Side-chain swaps in an antibody Fv designed against a NarL/FixJ family response regulator

The target was an actinomycete DNA-binding response regulator of the NarL/FixJ family, possibly a single domain of it: MASLTERETEVLACLGEGMTNGQIAGRLCLSEATVKGHVSRLLEKLGCDNRTRAGLLAYEAGLR

The starting Fv was: VH: EVQLVESGGGVVQPGRSLRLSCAASEFTENDLGTHWVRQAPGKGLEWVALIAQVGGNTYYADSVKGRFTISRDNSKNTLYLQMNSLRAEDTAVYYCARSVIIDEDTGYYMSVWGQGTTVTVSS VL: EIVMTQSPAFMSATPGDKVNISCKASQDIDDFLNWYQQKPGEAAIFIIQEVSTLQPGISPRFSGSGYGTDFTLTINNIESEDAAYYFCLQRDNFIRTFGGGTKVEIK

Co-folded model of the target and the binder:
């Protein structure tokens, strides 16, 4: 098991809601370019090869 | 202090196996993943394998897929590369590397490499 | 795998020159392109993250630009200590690939 940072957790939750990078940027008060970077590094850390799989992980984690 | 030390290199005959180890300082929530990268004598860098920090999914370069296995033992803070069916073209210095976030807001990260361990495959 | 093509493979420069190194990707990789410097016998040093972000401790004489498939590393006012091999690396997908490298020598 590995932990996520607070920022990573916020981004993952947004992916679980099916949000676009633009929507995430608005919610977190970040630029879209910054969000793209965060999403990319989050997918790497999770070993998920697309955001849909990451979103499913977020949804399943929310059912704890 | 982030440190990586590779070991396990040596001279082996083609077709044999070798296991490389990479001793790492403790992984934290800021780690993104760990990699093996190699460099054949007089050649450029070649990425070899990645193990994801969460969940343990692994990815390999086509040149080693099916022959090499990357793994991690978190209780020992150690990364491994099991190399089977070695070929002359696997001769290289093998580096382990990890990416660590140093600023969550900007996404800046550092890339930390070990000093490398040499594998020579020859008859 | 994504093929990264660097050019030139070799160049010779005079101290004070502005040097450009090209890196081209076989497909769109957005801005997921890093640069590394490697001196003989040493491990590579991470110098630029994601096209243009300079790593701490790296001289501001280094800069990067590009997006999509065409990327450039620029070394302004080159110095003898910059003699090295330079490699680009794409991280658009999990299968990383390096460019073939550019050897820079200083006259």
């Amino acid at each position: 098991m590995a932990s996520l940072t607070e920022r990573e957790t916020e981004v993952l939750a947004c992916l679980g809601e099916g949000m676009t990078n633009g929507q995430i940027a608005g919610r977190l008060c970040l630029s879209e370019a910054t969000v793209k970077g965060h999403v990319s590094r989050l997918l790497e850390k999770l070993g998920c090869d697309n955001r849909t799989r990451a979103g499913l992980l977020a949804y399943e984690a929310g059912l704890r | 202090e982030v440190q990586l030390v590779e070991s396990g290199g040596g001279v082996v005959q083609p077709g044999r196996s070798l296991r490389l180890s990479c001793a790492a300082s403790e992984f934290t929530e800021n780690d993104l993943g760990t990699h093996w990268v190699r460099q054949a004598p007089g050649k450029g860098l070649e990425w070899v394998a990645l193990i994801a920090q969460v969940g343990g999914n692994t990815y390999y370069a086509d040149s080693v897929k099916g022959r090499f296995t990357i793994s991690r033992d978190n209780s020992k803070n150690t990364l491994y590369l099991q190399m089977n069916s070695l070929r002359a073209e696997d001769t290289a210095v093998y580096y382990c590397a990890r990416s660590v976030i140093i600023d969550e807001d900007t996404g800046y990260y550092m890339s930390v490499w070990g000093q490398g361990t040499t594998v020579t495959v020859s008859s | 795998e994504i093929v990264m093509t660097q050019s030139p493979a070799f160049m010779s420069a005079t101290p004070g020159d502005k040097v450009n190194i090209s890196c081209k990707a076989s497909q769109d990789i957005d801005d997921f392109l890093n640069w590394y410097q490697q001196k003989p016998g040493e491990a590579a040093i991470f110098i630029i993250q994601e096209v243009s972000t300079l790593q701490p401790g790296i001289s501001p004489r280094f800069s990067g630009s590009g997006y999509g498939t065409d990327f450039t590393l620029t070394i302004n006012n080159i110095e003898s200590e910059d003699a090295a091999y330079y490699f680009c690396l794409q991280r658009d997908n999990f299968i990383r690939t390096f460019g073939g490298g550019t050897k820079v020598e200083i006259k």

The site comprised helical residues, notably R7, K36, S40, R41 and L43 to L46, and loop residues including T5 and G47 to D49. Binder residues are prefixed H: (heavy) or L: (light), target residues have no prefix, and numbering is sequential along each chain. All structures and rankings were computed, and no affinity was measured. Each variant was made from and compared with the current lead, initially the starting Fv.

L:R91D, in CDR-L3, ranked worse. The arginine had hydrogen-bonded to S40 and formed a salt bridge with E44. The variant could not be placed reliably, but an aspartate would presumably face E44 with a like charge.

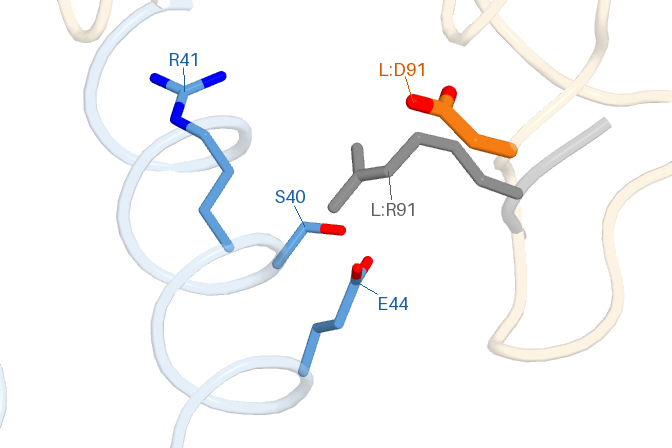
L:R91D, with the old side chain in gray, the new one in orange and target residues S40, R41 and E44 in blue. These views use one predicted model apiece and draw its polar contacts as dashes; the description keeps to bonds found in a majority of the models.

H:A52Q+H:N57I, in CDR-H2, was predicted to be harmful. H:A52 had only grazed the stretch from E44 to G47, while H:N57 had hydrogen-bonded to the G47 backbone. No dependable model emerged. Glutamine may have crowded the site, and isoleucine cannot form a side-chain hydrogen bond.

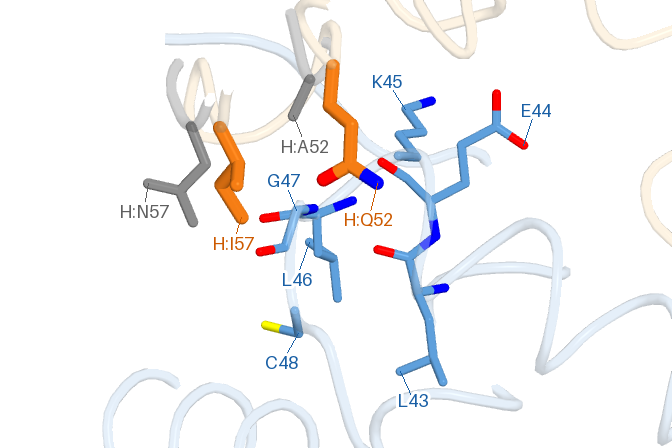
H:A52Q+H:N57I superposed on the earlier design's pose, beside target residues L43 to C48.

L:D31Q, in CDR-L1, ranked better and became the current lead. A salt bridge with K36 gave way to packing against that lysine and a hydrogen bond to the A33 backbone, perhaps allowed by glutamine's longer reach. Elsewhere, H:E104 gained a hydrogen bond to the E6 backbone and lost its bond to H38.

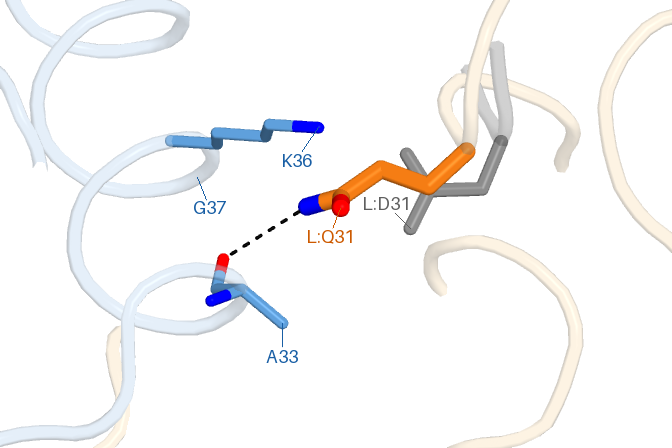
L:D31Q with target residues A33, K36 and G37.

H:V54R+L:Q31V ranked far worse. H:V54, in CDR-H2, had rested against K45 and L46 and shared a backbone hydrogen bond with K45. Arginine may have suited this largely nonpolar contact poorly, and valine could not reproduce the L:Q31 bond to A33. Without a trustworthy pose, neither explanation could be checked.

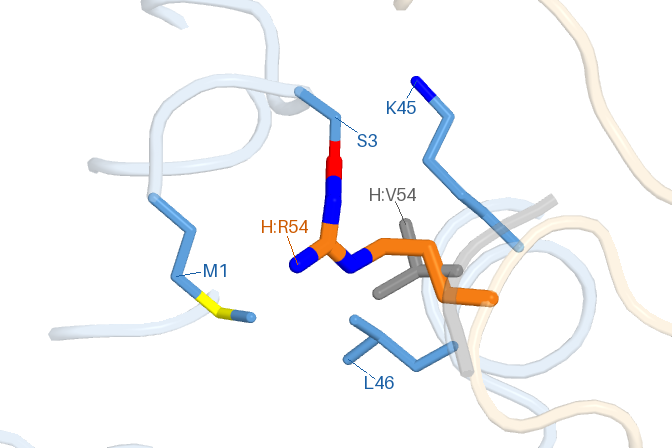
H:V54R with target residues M1, S3, K45 and L46.

H:Y109D+L:R91Y was predicted to be very harmful. It removed both a CDR-H3 ring that lay against R41 and the arginine that engaged S40 and E44. The resulting geometry was uncertain, and either loss could have contributed.

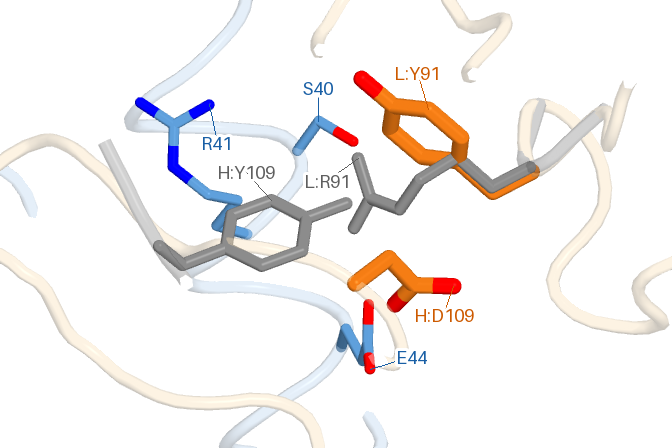
H:Y109D+L:R91Y overlaid on the earlier design's pose, with target residues S40, R41 and E44.

H:G107P, in CDR-H3, ranked far worse. The glycine backbone had hydrogen-bonded to R41. Proline restricts backbone angles and lacks an amide hydrogen, so it may have distorted the loop, although no reliable structure was obtained.

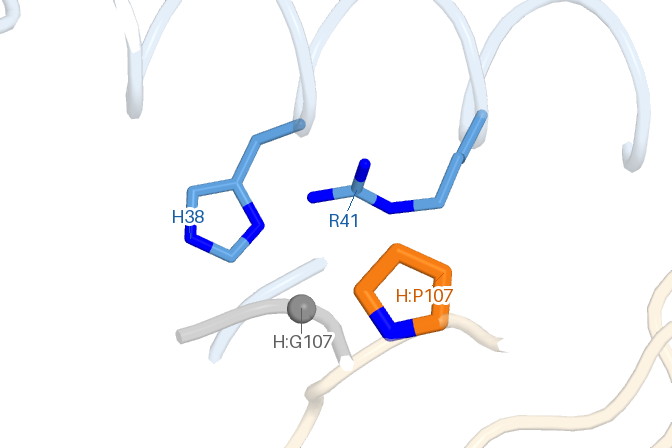
H:G107P placed on the earlier design's pose, near target residues H38 and R41.

With L:R91N, the ranking was far worse. The variant had no well-defined placement. Asparagine can form hydrogen bonds but is short and neutral, which suggested that polarity alone could not replace arginine's reach and charge at S40 and E44.

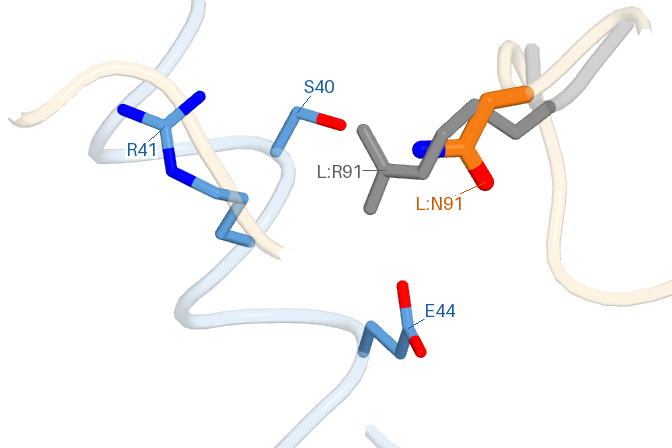
L:R91N superposed on the earlier design's pose, with target residues S40, R41 and E44.

H:G107S ranked worse. Serine kept the backbone bond to R41, added another hydrogen bond to it and touched both H38 and R41. However, L:R91 now lay close to the similarly charged R41. That repulsion, or the loss of glycine's flexibility, may have outweighed the added contacts.

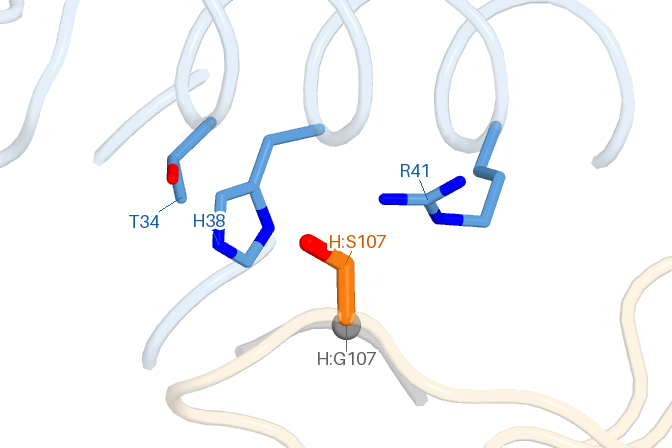
H:G107S with target residues T34, H38 and R41.

H:G33S+H:G55F was predicted to be helpful, and both swaps were carried forward. In CDR-H1, serine hydrogen-bonded to and sat against E44, which glycine had scarcely reached. In CDR-H2, phenylalanine covered M1, L46 and L57 from a position that had made no consistent contact. H:L32 also gained packing with E44, and H:Y59 with G47. A hydroxyl suits a carboxylate and an aromatic ring suits a hydrophobic patch, but their contributions were not separated.

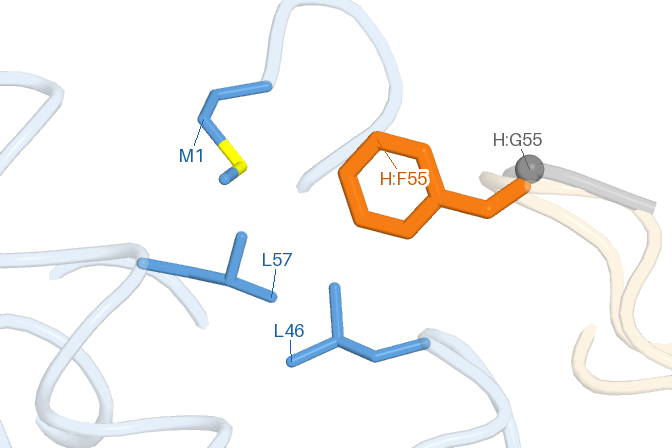
H:G55F with target residues M1, L46 and L57.

H:L32Y+H:E104T ranked worse. In CDR-H1, tyrosine retained leucine's contacts with R41 and K45 but not with E44. In CDR-H3, the shorter threonine merely touched T5, giving up hydrogen bonds to T5 and the backbone of E6 and R7. The backbone bond from H:E29 to K45 also disappeared. Either swap could have accounted for the decline.

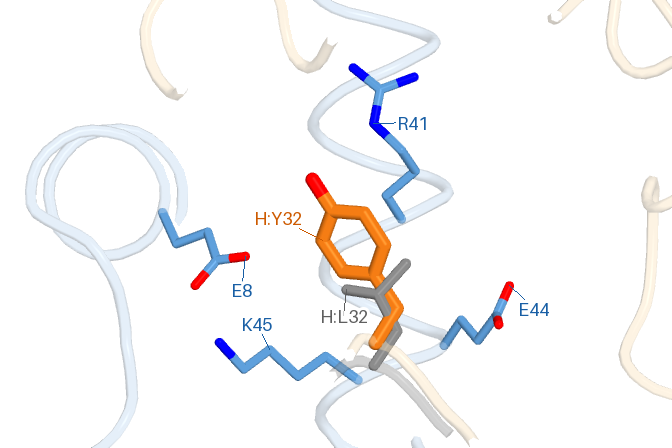
H:L32Y with target residues E8, R41, E44 and K45.

L:Q31D+L:F94Y was predicted to be strongly harmful. Aspartate restored the K36 salt bridge at the expense of the A33 bond. In CDR-L3, tyrosine kept phenylalanine's packing with L43 and G47 to D49, lost that with E44, and hydrogen-bonded to the backbone of L43, C48 and D49. These contacts did not readily explain so large a drop, though burying a hydroxyl can cost more than its bonds repay.

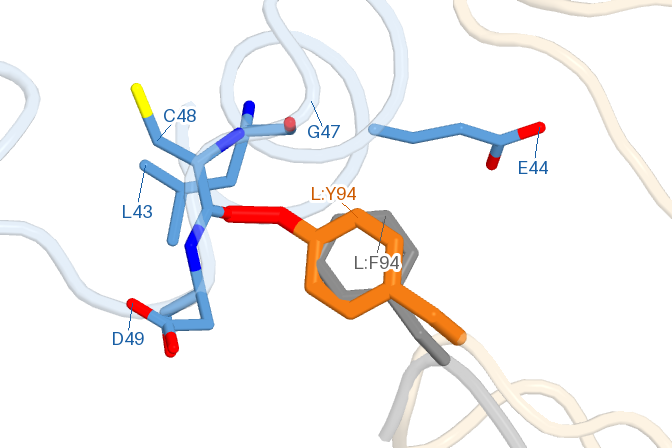
L:F94Y with target residues L43, E44 and G47 to D49.

L:Q31D+L:F94L ranked better and became the current lead. Aspartate again paired with K36, while leucine fitted against E44 and G47 to D49 without reaching L43. Elsewhere, H:I101 met R41, H:F55 left L57 and H:E104 approached the like-charged E8. This variant differed from the preceding one only at L:94, suggesting that a compact, nonpolar side chain suited that position.

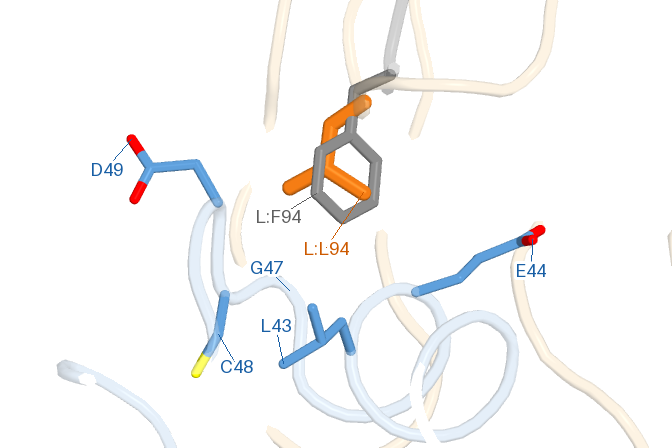
L:F94L with target residues L43, E44 and G47 to D49.

H:V54I+L:R91D ranked worse. Isoleucine preserved valine's contacts and extended to S3 and L4, but L:D91 made no lasting contact with the target. Given the earlier swaps at L:91, losing the bonds to S40 and E44 was the likelier cause, and the effect of isoleucine alone remained unknown.

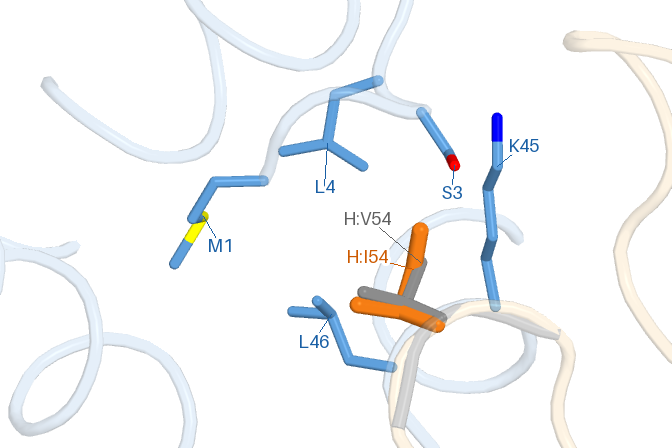
H:V54I with target residues S3, L4, K45 and L46.

H:T28S+L:R91D was predicted to be harmful. Neither threonine nor serine at H:28, in CDR-H1, engaged the target consistently, and the L:91 bonds to S40 and E44 were again lost. Gains elsewhere, including a salt bridge from L:D30 to K36, apparently did not compensate.

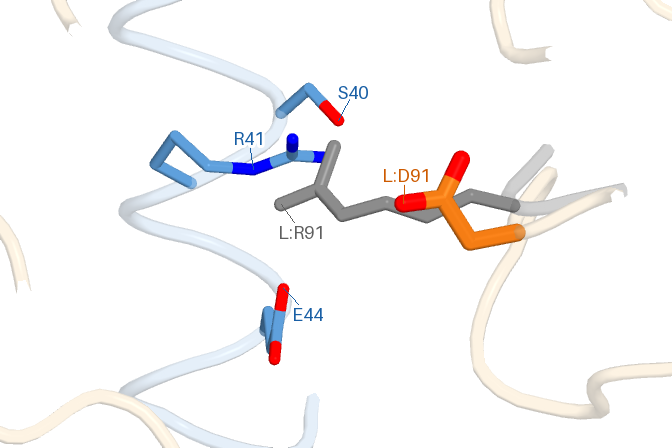
L:R91D with target residues S40, R41 and E44.

L:D31Q was predicted to be harmless, ranking about level with the current lead, and was not retained. Glutamine again bonded to the A33 backbone and lay against K36, while L:D30 took over the salt bridge and L:Y67 hydrogen-bonded to the lysine. Its earlier advantage thus seemed to depend on the rest of the design.

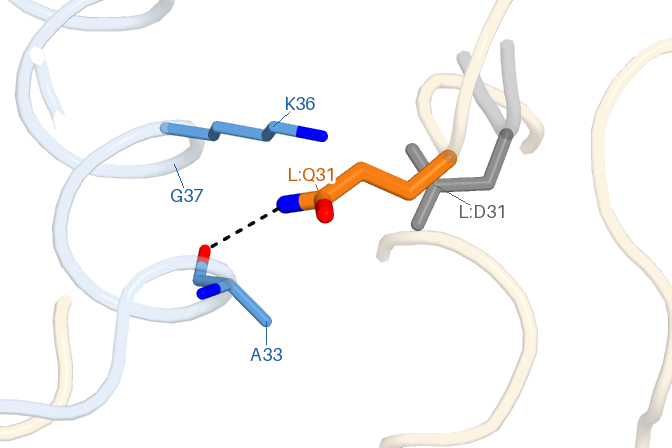
L:D31Q with target residues A33, K36 and G37.

H:G107P+L:L94F ranked worse. Proline pressed against T34, G37 and H38, whereas glycine had only brushed R41. Phenylalanine touched the same residues as leucine, and H:Y59 lost its packing with G47. The result agreed with the earlier preferences for glycine and leucine, without isolating either.

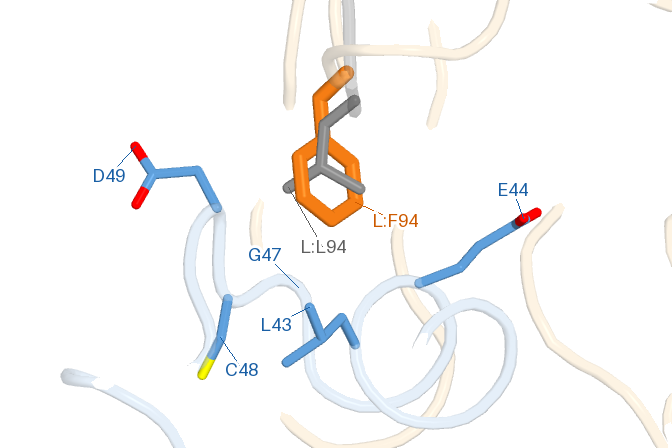
L:L94F with target residues L43, E44 and G47 to D49.

H:D31R+H:E104R ranked far worse. H:31, in CDR-H1, remained at the margin of K45. At H:104, arginine removed the like-charge pairing with E8 but lost the T5 hydrogen bond and the R7 packing. Contacts from H:E29 to K45, H:F55 to M1 and H:I101 to R41 were lost too. Added positive charge near R7 and K45 may have been unfavorable.

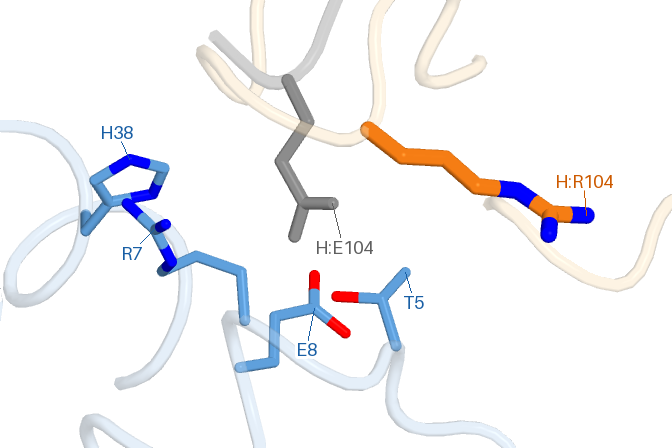
H:E104R with target residues T5, R7, E8 and H38.

The best design overall carried H:G33S+H:G55F+L:F94L, with L:31 back at its original aspartate. It ranked far better than the starting Fv, and its interface was predicted with moderate confidence. Its sequence was: VH: EVQLVESGGGVVQPGRSLRLSCAASEFTENDLSTHWVRQAPGKGLEWVALIAQVFGNTYYADSVKGRFTISRDNSKNTLYLQMNSLRAEDTAVYYCARSVIIDEDTGYYMSVWGQGTTVTVSS VL: EIVMTQSPAFMSATPGDKVNISCKASQDIDDFLNWYQQKPGEAAIFIIQEVSTLQPGISPRFSGSGYGTDFTLTINNIESEDAAYYFCLQRDNLIRTFGGGTKVEIK

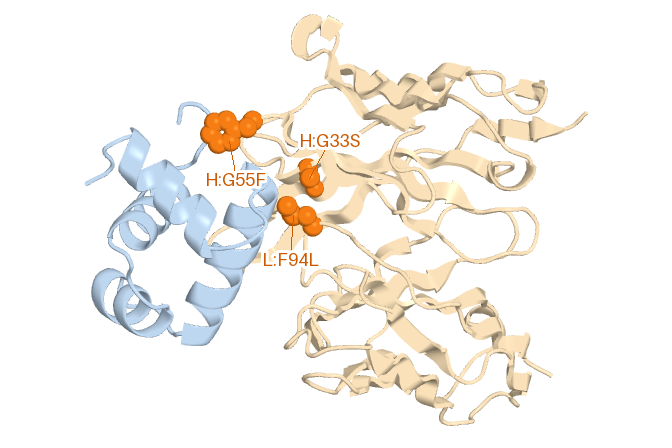
The final complex, with the target in pale blue, the binder in pale orange and side chains that differ from the start as orange spheres.

The predictions favored a binder that surrounded E44 with complementary partners: arginines at L:91 and L:96 and a small hydrogen-bond donor at H:33. The evidence was strongest for L:R91, since every variant lacking it ranked lower, whereas L:R96 was never varied. Nonpolar side chains were favored around this center, with leucine at L:94 against G47 to D49, leucine at H:32 along R41 and K45, valine at H:54 beside L46, and phenylalanine at H:55 over M1 and L46. The heavy-chain preferences among these rested on paired swaps. The best model also kept hydrogen bonds from H:N57 and H:Y59 to the G47 backbone and from H:E104 to T5, while either aspartate or glutamine served at L:31 beside K36.

The predictions disfavored replacing L:R91 or H:G107 and placing tyrosine at L:94. Less certainly, they argued against adding arginine at H:31, H:54 or H:104, near the target's basic residues. Extra hydrogen bonds alone did not ensure a better ranking.